The target was an NTR domain-containing protein from the nematode Pristionchus, and the sequence used may cover only one domain of it.

Target sequence: MKIVVKPPKETFCDADWVSHIRLLTKEVGELVPGSPQGIENIRYEVEHVEVFKKPTDVDALSTEIFGSSLGDLRLEEGKEYLLCGRVKDGKLSCAACGQVKPEEVYLLVAEWNEIPASFIEEMKNFE

The binder was an 81-residue helical minibinder, which began without a reliably modelled binding position.

Starting sequence: QIFNSFEDIEEFIEEAKEIAQEQWEQGDGKDEILLLIFGFLDDLKKAVEDAKNGKMDLKDLFYYAYYILDYLVENGIIEFV

Predicted complex (target, then binder):
Amino acid sequence: MKIVVKPPKETFCDADWVSHIRLLTKEVGELVPGSPQGIENIRYEVEHVEVFKKPTDVDALSTEIFGSSLGDLRLEEGKEYLLCGRVKDGKLSCAACGQVKPEEVYLLVAEWNEIPASFIEEMKNFE
Amino acid sequence: QIFNSFEDIEEFIEEAKEIAQEQWEQGDGKDEILLLIFGFLDDLKKAVEDAKNGKMDLKDLFYYAYYILDYLVENGIIEFV
């Protein structure tokens, strides 16, 4: 067993979408069926300020993003983040791991104002 | 399947905690992914204790342990070598 630590470029390449978002609302949804610890789905409603990566088969990213109380990112309404994730069952998902961020940011996700402009320019050249 | 006994879950907890602790010490102890992993392992350890004391159904314990493991693997946090 090995704990995976990915550099930002690999994380970007593995993500289905990467976006500068502003969190509008965070809604704790239904319990995951059969969860004895009360794991909940979380629905984020966002504004996409700038999209860096999206699936090739869509014109625009959905404004709904789904996460879980297991590994809650602790996003705050009204704040802006660099957020990324996968497409799962036709929906945007995000998780505690696999967030594109500067290596010096130790938090699960980077608040937009914590990201150096040099990192954003570098990220635009990830393949 | 992956977990068939309390011992299987306890071995997973101890192995993952040891690996996370080593990376925590090497990485100056400021990686929130490692903090998340420690949190999951503590929650799972408590669930094992609850099940041993009859406070939690064994079926629910194994589901929870699998859910955590699947979350960690599916989201690329851990890999089996």

The target's site was mostly loops: the N-terminal stretch M1–K6 and segments around P36, L70, C97 and Y106. Strands added S68, R86 and K88. Nothing here was made or tested; all structures and binding effects are predictions.

## Variant 1: A20G, E32A, L36T, N75K

With A20G, E32A, L36T and N75K, spread over all three helices, the predicted interaction lost strength against the starting design. Neither version docked convincingly, so no contacts explained the drop.

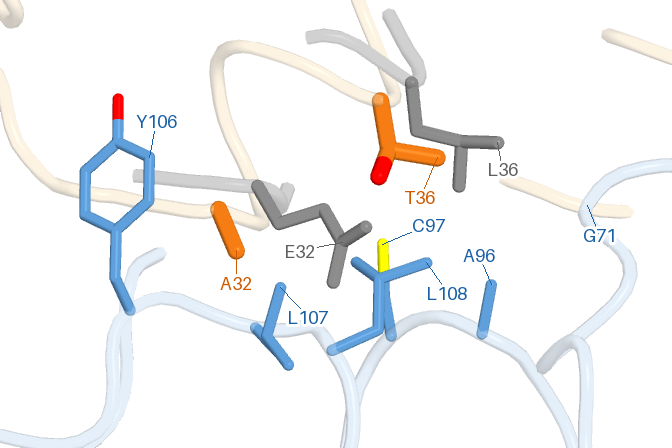
E32A and L36T near target A96, C97 and Y106–L108, with old side chains gray, new ones orange and target residues blue. In every panel, a dashed line is a polar contact in that particular model; the discussion ignores those that don't recur across predictions.

## Variant 2: A16M, I33E

After A16M and I33E, modelled binding moved upward, and this became the running best. A credible complex appeared: M16 on helix 1 lay against target M1 and I3, while E33 on helix 2 touched target C97 and L108 and formed a salt bridge with K101. Hydrophobic packing and charge pairing may both have helped.

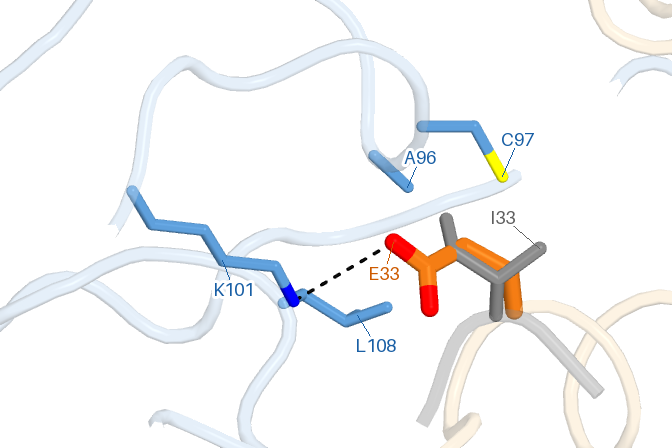
I33E beside target A96, C97, K101 and L108.

## Variant 3: L34V

Computed against the running best, L34V was negative for binding. L34 on helix 2 had only grazed target I3, yet valine left the docking uncertain. Being shorter and less suited to helices, it may have disturbed the binder's own packing.

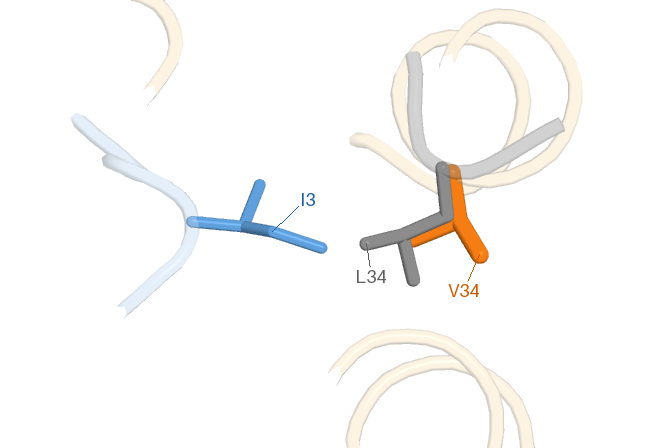
L34V beside target I3.

## Variant 4: E15L, E33R, I77L

The mutant carrying E15L, E33R and I77L showed diminished predicted binding and no dependable placement. E15 had touched target M1, and I77, in the C-terminal tail, had paired backbones with target V4. Arginine at 33 put a positive charge where glutamate had met target K101, a plausible but unisolated cause.

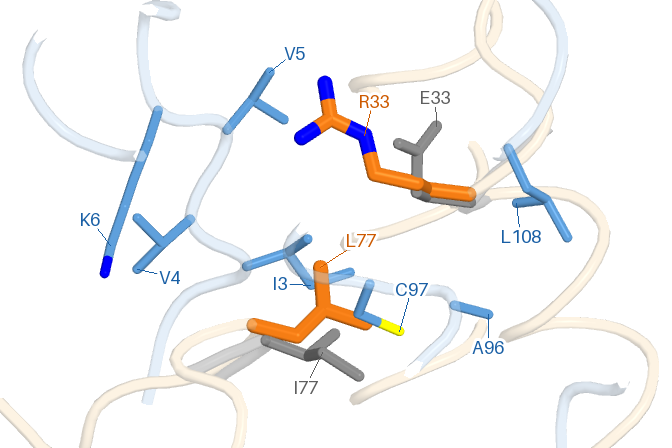
E33R and I77L with target I3–K6, A96, C97 and L108.

## Variant 5: V81D

The modelled interaction of the V81D variant gained strength over the running best, and the replacement was kept. The terminal valine had scarcely reached target M1, whereas aspartate hydrogen-bonded to its backbone. That bond apparently outweighed the loss of packing between binder Y63 and target S35.

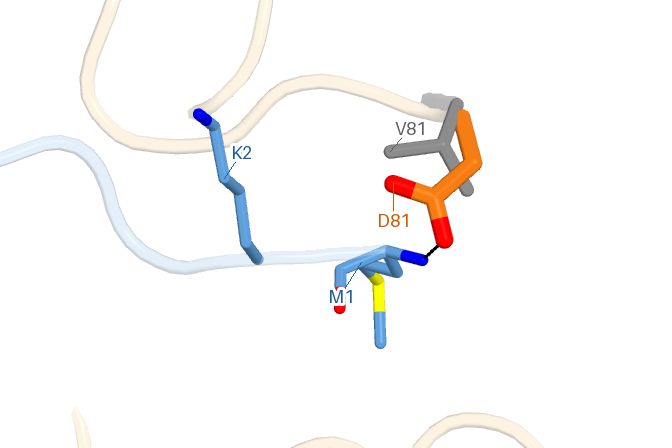
V81D beside target M1 and K2.

## Variant 6: I77A

Per the model, binding after I77A moved sharply upward, giving a new running best. Like isoleucine, alanine paired backbones with target V4 and touched C97. Elsewhere, binder L36, Y63 and N75 gained packing on target A96, S35 and C97, respectively, although D81 lost its hydrogen bond. The smaller side chain probably let the binder settle closer.

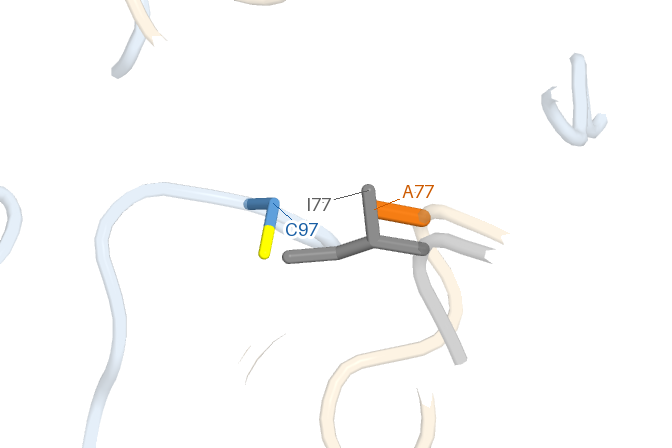
I77A beside target C97.

## Variant 7: I37Q, F40L, Y63Q

Together, I37Q, F40L and Y63Q were computed to be strongly negative for binding, and the docking became unreliable. On helix 2, I37 had covered target I3 and F40 had covered L70. On helix 3, Y63 had lain along target G34 and S35 and hydrogen-bonded to the P33 backbone. Three patches lost nonpolar surface at once, so blame could not be apportioned.

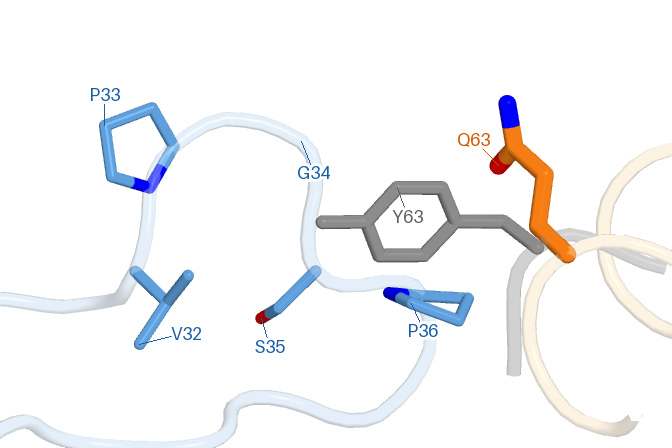
Y63Q along target V32–P36.

## Variant 8: L36Y

In the L36Y mutant, predicted binding was greatly diminished. Leucine on helix 2 had rested on target A96; tyrosine also reached G71 and L108 and hydrogen-bonded to the D72 backbone. The added contacts did not explain the loss, though the large ring may have crowded this spot.

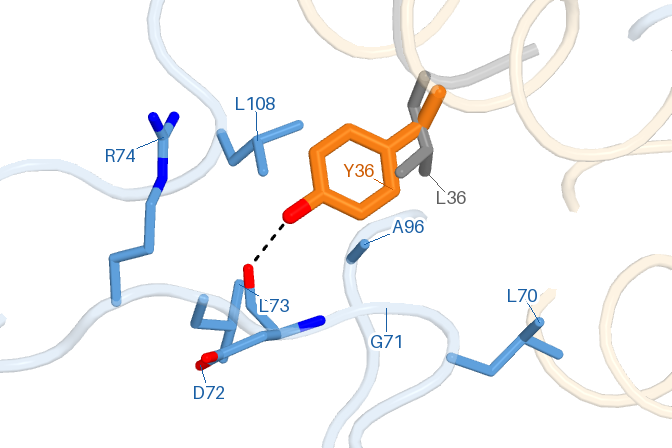
L36Y among target L70–R74, A96 and L108.

## Variant 9: Y67M

The Y67M variant roughly kept the predicted strength of the running best, but was not adopted. Tyrosine on helix 3 had spanned target V32, I39 and L70, while methionine retained only I39. The ring's wider reach seemed dispensable.

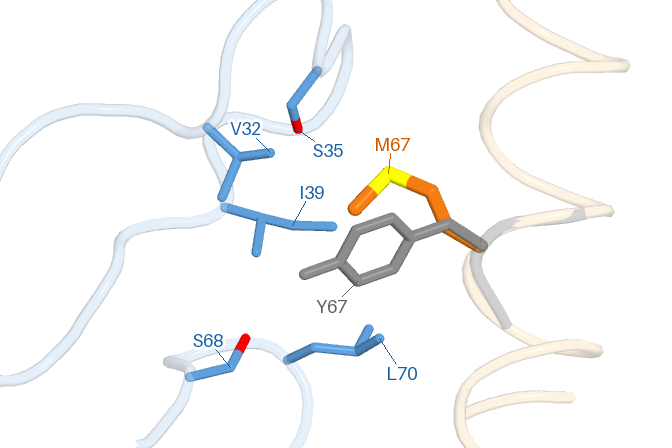
Y67M among target V32, I39 and L70.

## Variant 10: K30W

After K30W, modelled binding moved downward. Lysine, in the loop before helix 2, had lain against target Y106, which tryptophan only brushed. A rigid ring perhaps fitted there less readily than a flexible chain.

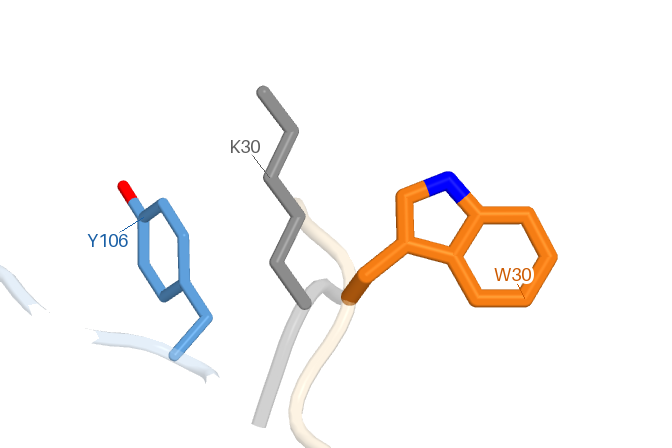
K30W beside target Y106.

## Variant 11: F40Y

Computed against the running best, F40Y was about flat for binding, and phenylalanine stayed. Tyrosine kept the packing on target L70 and added a hydrogen bond to its backbone. Binder Y71 gained contact with target G71, but binder L36 left A96, so gains and losses may have cancelled.

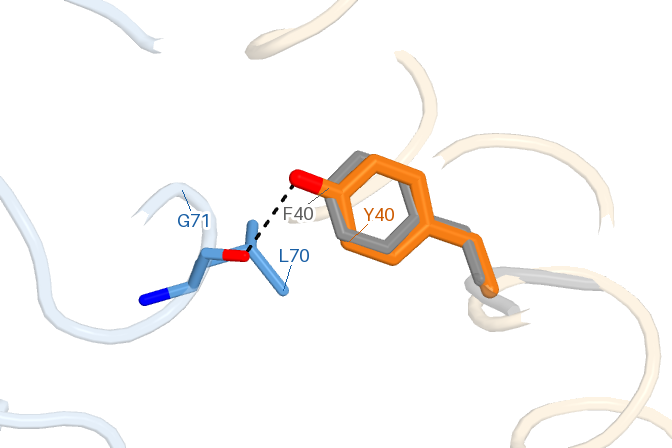
F40Y beside target L70 and G71.

## Variant 12: E7R, I19Q, V73L

The mutant with E7R, I19Q and V73L showed enhanced predicted binding, and all three were carried forward. Positions 7 and 73 had no stable target contact either way. On helix 1, I19 had packed against target M1 and I3; glutamine hydrogen-bonded to both backbones and lay against K2 and I3. Binder L69 and D81 also picked up target M1, while E15 left it and M16 left I3. An amide suits exposed backbone, making Q19 the likeliest contributor, though it was not tested alone.

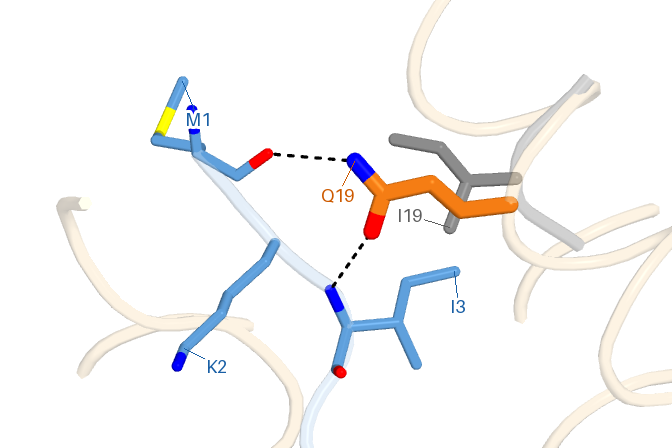
I19Q beside target M1, K2 and I3.

## Variant 13: E33Q, M56D, E74D, N75L

With E33Q, M56D, E74D and N75L, the modelled interaction lost much of its strength against the running best. Q33 still touched target C97. On helix 3, L75 still met target A95 and C97, and D74 kept the salt bridge to K88, adding a hydrogen bond with R86. The clearest loss was at loop position 56, where aspartate gave up methionine's packing on target P36. Charge changes at 33 and 56 may also have mattered.

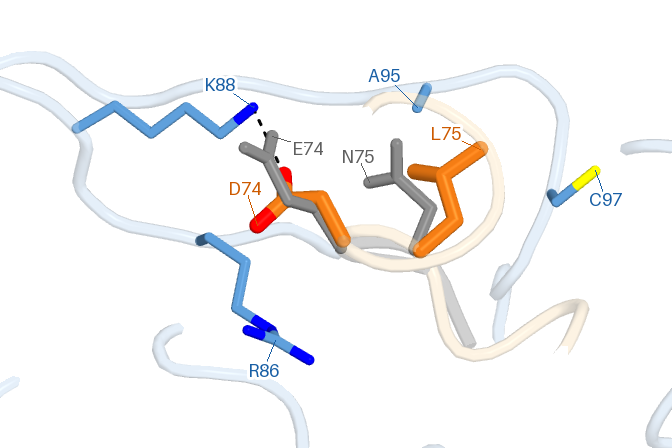
N75L and E74D with target R86, K88, A95 and C97.

## Variant 14: M16E, Q19A, K30A

Per the model, binding after M16E, Q19A and K30A moved steeply downward. Alanine at 19 kept contact with target I3 but lost K2 and the backbone hydrogen bonds. E16 still touched target M1, now setting a charge against methionine, and position 30 remained marginal to target Y106. A poorer grip on the target's N-terminus was the likely cause.

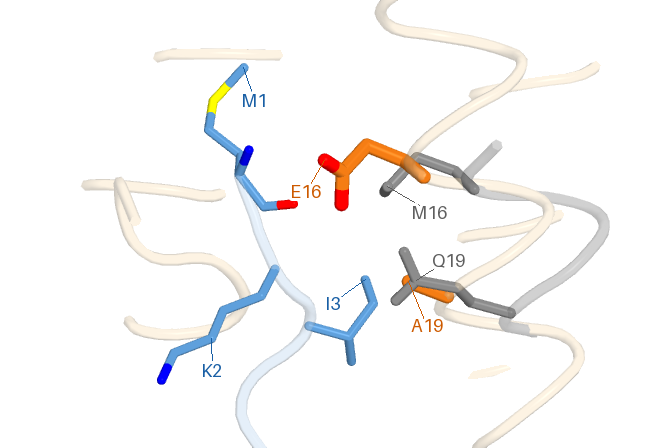
Q19A and M16E beside target M1, K2 and I3.

## Variant 15: F12Y, L36F, I78L

The combination of F12Y, L36F and I78L was computed to be strongly negative for binding. Position 12 on helix 1 stayed on target M1, while tail residue 78 shifted from target K2 and I3 to M1. F36 extended from target A96 to L70 and G71, echoing the unfavorable tyrosine, although the tail's shift could also have been responsible.

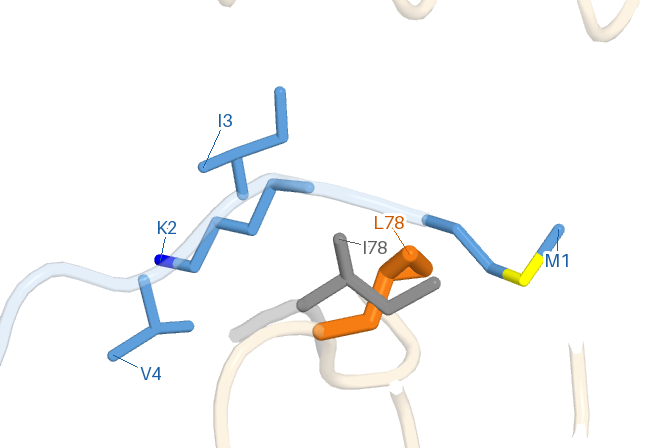
I78L along target M1–V4.

## Variant 16: Q23L, K30R, L36H, K46A

In the mutant with Q23L, K30R, L36H and K46A, predicted binding was enhanced, and all four were kept. On helix 1, L23 traded glutamine's hydrogen bond to the target I3 backbone for packing on both I3 and V5. H36 touched target G71 and L108 instead of A96; its smaller ring may have fitted where larger ones had not. R30 only skimmed target Y106, as lysine had by then, and position 46 stayed clear of the target. No single replacement could be credited.

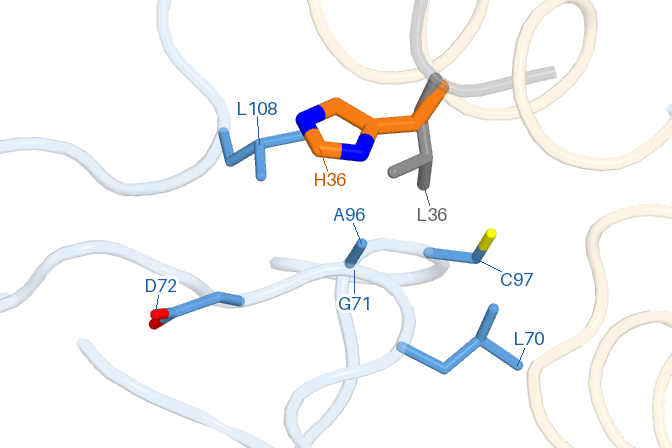
L36H among target L70–D72, A96, C97 and L108.

## The final design

Variant 16 was the overall best, with a confidently modelled interface and far better predicted binding than the start. It carried E7R, A16M, I19Q, Q23L, K30R, I33E, L36H, K46A, V73L, I77A and V81D.

Final sequence: QIFNSFRDIEEFIEEMKEQAQELWEQGDGRDEELLHIFGFLDDLKAAVEDAKNGKMDLKDLFYYAYYILDYLLENGAIEFD

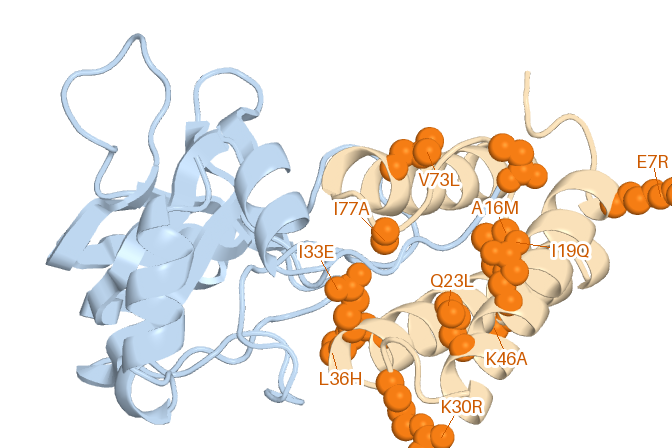
The final complex, with the target pale blue, the binder pale orange and side chains changed from the start as orange spheres.

## What the target wants

The predictions favored enclosing the target's N-terminal stretch. Nonpolar binder residues F12, M16, L23, I37, L69, I78 and F80 covered its side chains, while Q19's amide and the backbones of A77 and E79 hydrogen-bonded to its main chain. A small side chain at 77 gave the clearest single gain.

Elsewhere, the models favored aromatic or nonpolar cover: binder F40, Y67 and Y71 around target L70, and M56, Y63 and Y64 along target P33–I39. Tyrosine at 40 and methionine at 67 were tolerated. Acidic binder residues D31 and E74 paired with target K101 and K88, E32 hydrogen-bonded to the Y106 and L108 backbones, and E33 ended up packed against C97.

The predictions disfavored tyrosine at binder position 36, valine at 34 and tryptophan at 30. Grouped replacements cast less certain doubt on phenylalanine at 36, arginine at 33, acids at 16 and 56, alanine at 19, leucine at 78 and glutamine at 37 or 63. Extra contacts alone did not ensure better predicted binding.